User: Here is the target, a bacterial ATP-binding cassette domain-containing protein: MIIDGIDVAGFSEKNFNKKIRPKFSYVFQNGALWDSLTVGNNIDLALKIERRLDERERKHRIKESLHLVELGEIEDVYPDELSGGMLKRVAIARAIATQPKYLLYDEPTTGLDPVLENVINNLIKKLNDELGITTIIITHDILGAQKISNRIAMLSDGKIILTCAADDLMNQDNEIFNNFISGKVNYNDY

And here is the starting minibinder: MTEEEKEEKEIKALALLYRQAIAIVKKLKGKNEKYFVALLGKGDEKFFKKAENLVMKYLEKEAKQ

The two are predicted to dock like this:
């Protein structure tokens, strides 16, 4: 549980420069939904913590956020009733409900089949473009990330070993990256 | 607030989020695994590179400690 928006627990600190602090939101790899709460209540919890909307405004925001991730009226459903793809969409809906300026996704497509990976990547791009949210994605799915991103950094042993424009990814002269890419192709051949 | 000051705040915010992504990889993922951090948004190339440069300077300082 990292820094997450509960650094935000910064509410208890009453930080004096709160007005200038950027709006961040996070989508965790495991979704981090509370199984004891409905979909609607999971999203509402984030709204209560991050913003001081009244109940009517929160209910509207929840419906809007679910619509943005292309889910229907499932506010009363519990997380354990959802498919893996629906769980991902609800986690994203919770993250965008607070209308952040900046969003971090932690391995958003890991564990999904290739078709669903593409669907989630397209949703991330759509939300970025339509809502103007500047986005950072941590991923192993470099080809999927390349298609939707502006810039990519490769991390090895906790260090940035390569940064480039996404369009230049396959033209990099970096031994570690080239070995990584060669391994992926050769593995498929074997 | 000037436009320059607004841009500087946005660059710092992106750099902070970028550093948080790196910290997640360092603390919560395997050391020997290769990860990618992808950036997307409505900024131009110069904007993203400024945030990257800021993060790299921070990481260089951290490594010397």

Where do they meet?

Reply: Binder residues 35 to 40 form a strand that pairs with target strands around T135–T139 and R151–L155. The binder's first helix covers a hydrophobic patch including target F24, L104, I136 and I138, and its second lies by target R151. All structures and outcomes here are computed predictions, not assay results.

User: What do K9->E and L40->F do in the binder?

Reply: Predicted binding is improved, so this mutant becomes the parent. Binder K9 has no lasting contact, whereas E9 forms salt bridges with target K19 and K23. F40 keeps leucine's pocket and adds target I124, but loses a backbone hydrogen bond to target N128. Charge pairing plausibly helps, though neither swap is isolated.

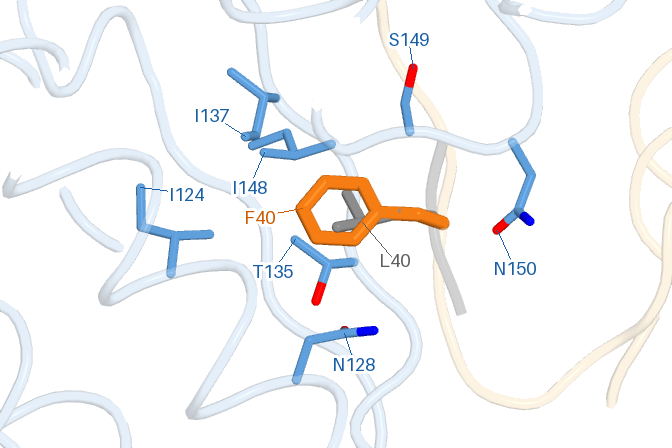
L40->F near target I124, N128 and I137, with the old side chain gray, the new orange and target residues blue. Each close-up shows one of several predicted models, with close polar atoms joined by dashes; a bond that most other predictions lack is treated as absent in the text.

User: And A13->I with Y35->I?

Reply: That greatly reduces predicted binding. Binder I13 touches the same target residues as alanine, I20 and Y102. Binder I35 gives up the tyrosine's contact with target E107 while reaching target I138 and T139. Binder E9 also loses its bridge to target K23. Either swap could be responsible.

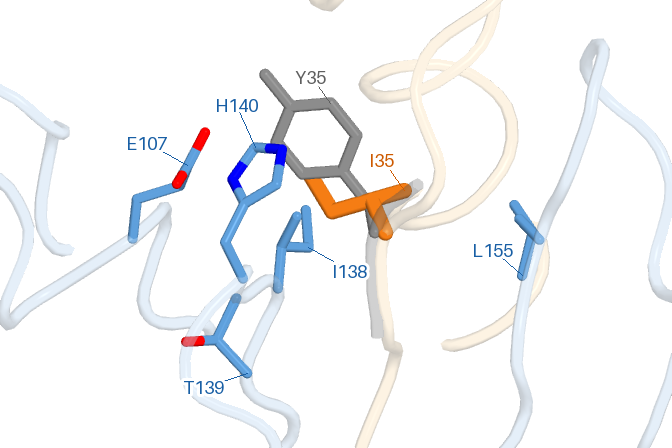
Y35->I with target E107, I138, T139 and H140.

User: How about L16->F and K34->R?

Reply: Predicted binding is reduced. Binder F16 meets target F24, as leucine does. Binder R34 gains a backbone hydrogen bond to target H140 but leaves target I176 and F180, hydrophobic contacts that may be worth more.

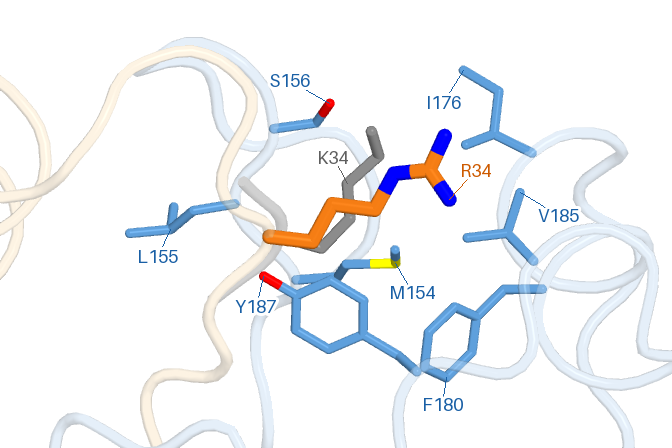
K34->R with target M154, S156, I176 and F180.

User: What if Y35->I accompanies A21->I?

Reply: The mutant shows a large drop in predicted binding. Binder A21 fits against target L104 and I138, but isoleucine meets target I136 instead. The backbone hydrogen bond of binder residue 35 switches from target L155 to T139, suggesting a displaced strand. Both mutants carrying I35 fare badly, though each has another swap.

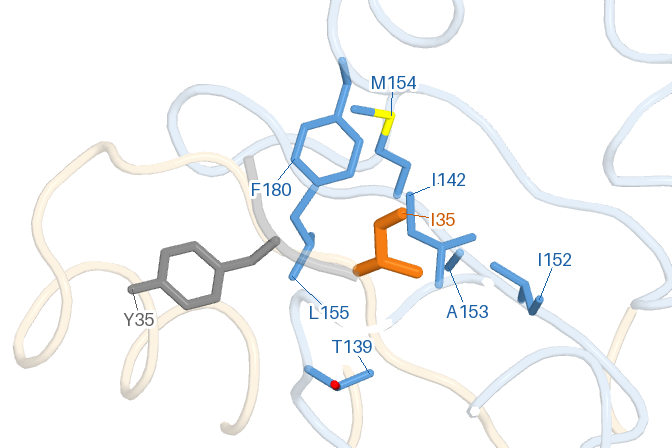
Y35->I with target T139, I142, M154 and L155.

User: What about F40->I alone?

Reply: It improves predicted binding and joins E9 in the new parent. Binder I40 gives up target I124, stays against target T135, I137 and I148, and restores the backbone hydrogen bond to target N128. A compact, beta-branched side chain probably suits this strand position better than a ring.

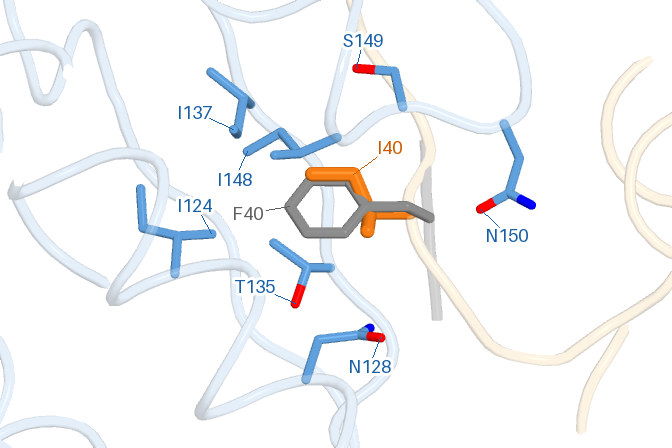
F40->I with target N128, T135, I137 and I148.

User: And E10->D?

Reply: Predicted binding is essentially unchanged, so the parent stays. Binder E10 only grazes target Y102, while aspartate hydrogen-bonds to it and forms a salt bridge with target K101. The new contacts bring no evident gain, perhaps because water competes for them.

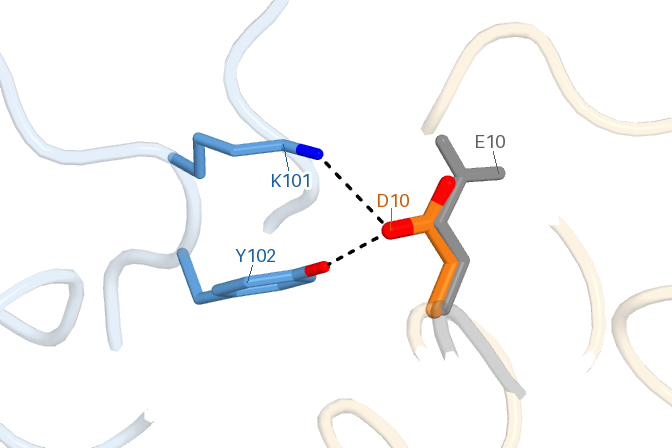
E10->D with target K101 and Y102.

User: What happens with E9->I and A21->V?

Reply: Predicted binding falls sharply. Binder I9 cannot pair with target K19 and K23, and holds no lasting contact. Binder V21 keeps alanine's neighbours and adds target I136, yet the helix loses contacts with target I20 and F24. Lost charge pairing, crowding or both could explain this.

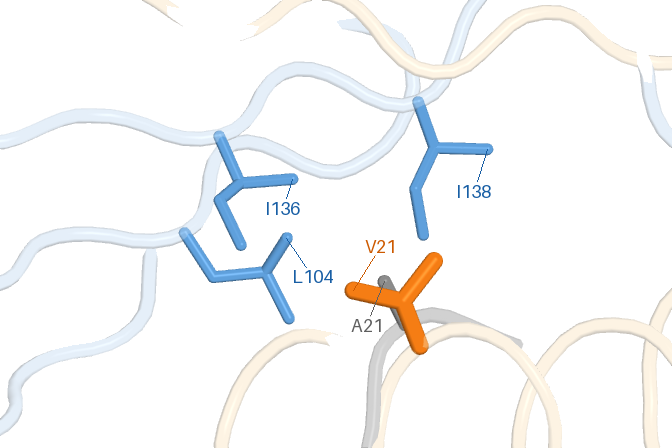
A21->V with target L104, I136 and I138.

User: How do I22->V and E52->D fare?

Reply: Together they reduce predicted binding substantially. Both shorten a side chain. Binder V22 retains target L155 but no longer reaches I160. Binder D52 keeps the salt bridge to target R151 without glutamate's packing against it. Reach may matter at either position.

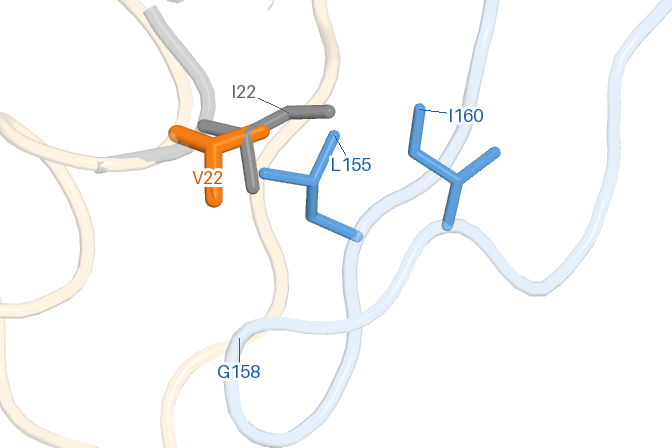
I22->V with target L155 and I160.

User: And the charge reversals E5->K and K34->E?

Reply: They leave predicted binding about level. Binder residue 5 has no lasting target contact either way. Like lysine, binder E34 lies against target M154, I176 and F180 and hydrogen-bonds to target S156, which suggests that fit matters more than charge here.

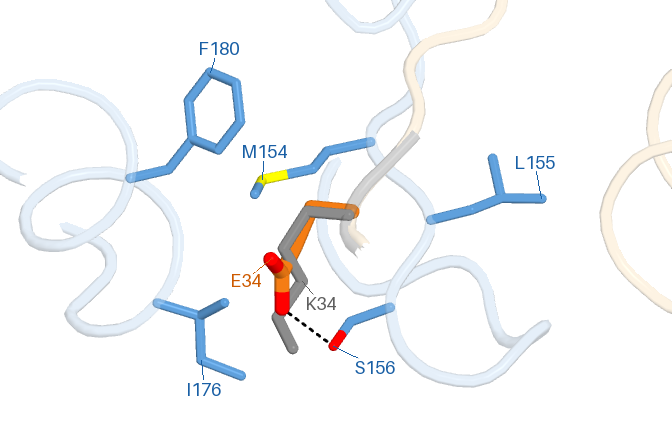
K34->E with target M154, S156, I176 and F180.

User: What about E52->W with V55->I?

Reply: Predicted binding is strongly reduced. Binder W52 adds contacts with target I152 and A153 but cannot form glutamate's salt bridge with target R151. Binder residue 55 goes from brushing target I160 to touching target F11. The first helix's contacts change too, so the disturbance appears widespread.

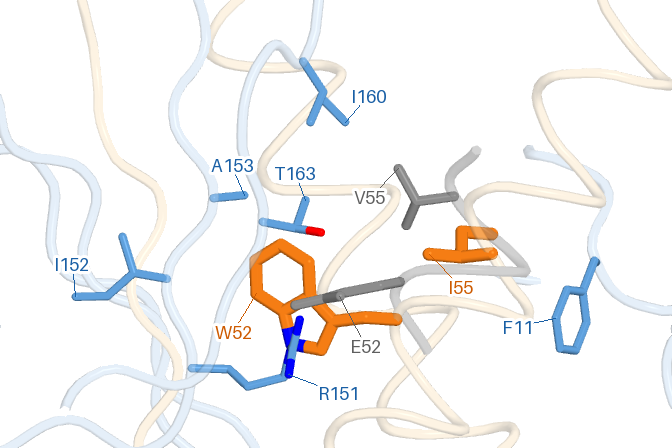
E52->W and V55->I with target F11, R151, A153 and I160.

User: And K12->E with G41->N?

Reply: This pair causes a steep loss of predicted binding. Binder K12 rests against target F16, whereas glutamate only skims target K19, and binder E9 loses its bridge to that lysine. Binder N41 keeps glycine's backbone hydrogen bond to target N150 and adds a hydrogen bond to target T134. The loop may need glycine's flexibility, but the two effects cannot be separated.

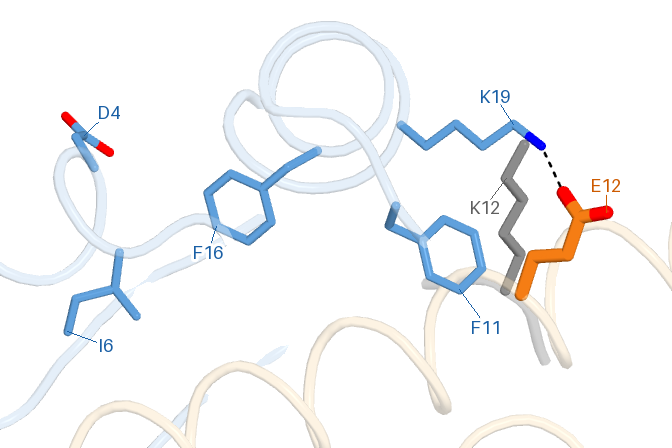
K12->E with target F16 and K19.

User: What does K42->R do?

Reply: It makes no appreciable difference to predicted binding, and the parent is kept. Both binder side chains hydrogen-bond to the backbone of target D129, while packing shifts from D129 to target G132. Either long, basic residue seems to serve.

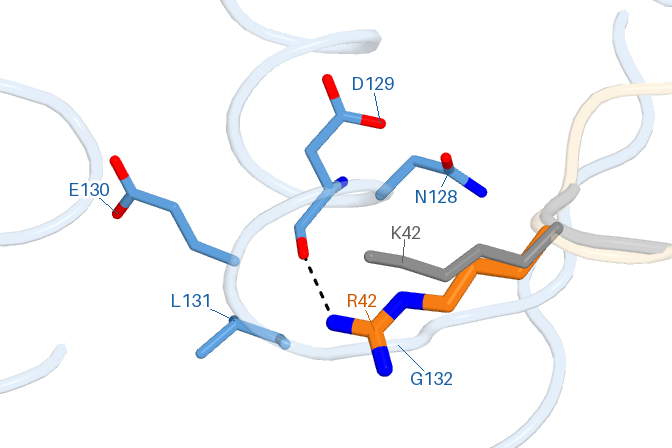
K42->R with target D129 and G132.

User: How about K12->L and L17->I?

Reply: These lower predicted binding. Binder L12 trades target F16 for F11. Binder L17 sits deep in the hydrophobic patch, and isoleucine there gains target I20 but loses target Y26, L103 and L104. Branching nearer the backbone may fill this space less well, though the other swap could contribute.

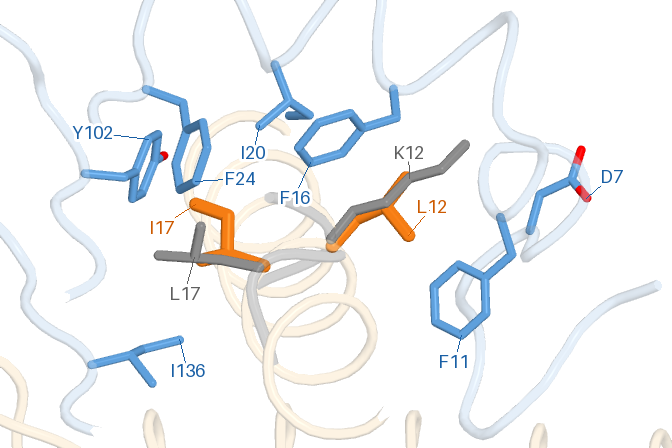
L17->I and K12->L with target F11, F16, I20 and F24.

User: And I24->Y?

Reply: Predicted binding is much reduced. Binder I24 touches target I138, and tyrosine adds target Y26, F28 and a hydrogen bond to target D106. Further along the helix, however, binder E9, K12 and A13 lose contacts with target K19, F16 and I20, respectively. The ring may push the helix out of position.

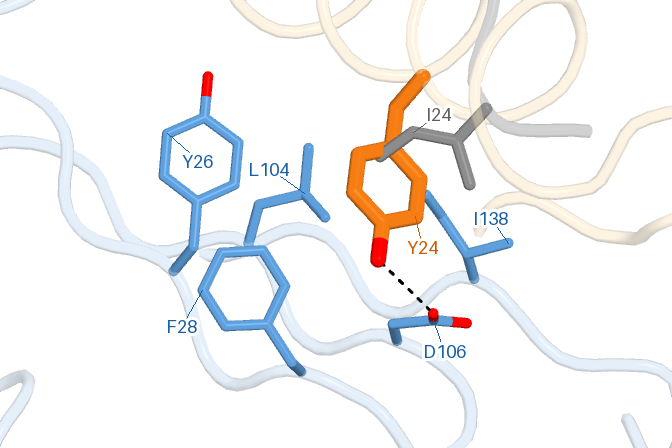
I24->Y with target Y26, F28, D106 and I138.

User: What about F48->Y with E52->Y?

Reply: The result is a major reduction in predicted binding. In the parent, binder F48 and E52 both lie against target R151, with E52 forming a salt bridge. Neither tyrosine touches that arginine, keeping only target N150 and T163, respectively. Losing hold of R151 is a likely cause.

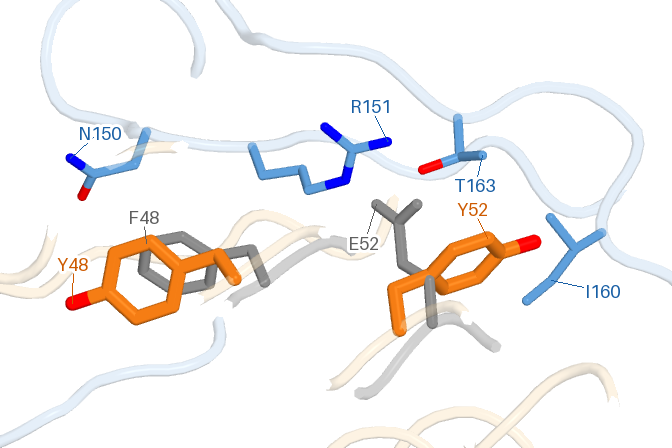
F48->Y and E52->Y with target N150, R151 and T163.

User: Which design comes out best, and what does this target want?

Reply: The best carries K9->E and L40->I relative to the start, with improved predicted binding and a confidently modelled interface: MTEEEKEEEEIKALALLYRQAIAIVKKLKGKNEKYFVALIGKGDEKFFKKAENLVMKYLEKEAKQ

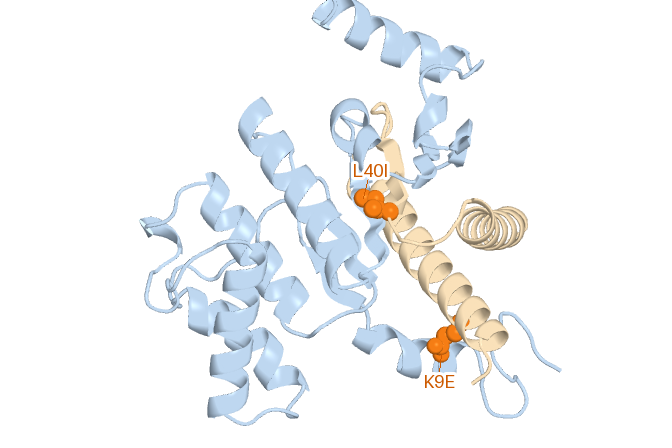
The final complex, with the target pale blue, the binder pale orange and side chains that differ from the start as orange spheres.

The predictions favor a binder strand paired along its backbone with the target, keeping aromatic Y35 and F36 and using isoleucine rather than phenylalanine at 40. On the binder's first helix, they favor an acid at 9 facing target K19 and K23, with L17, small A21, I22 and I24 covering the hydrophobic surface. On the second, they favor F48 and E52 against target R151.

Binder positions 5, 10, 34 and 42 tolerate some polar swaps. The predictions argue against tyrosine at binder position 24 and, less certainly because those swaps come in pairs, against enlarging 21, putting isoleucine at 35, or replacing K12 or E52. Extra local contacts are a poor trade when the rest of the interface loosens.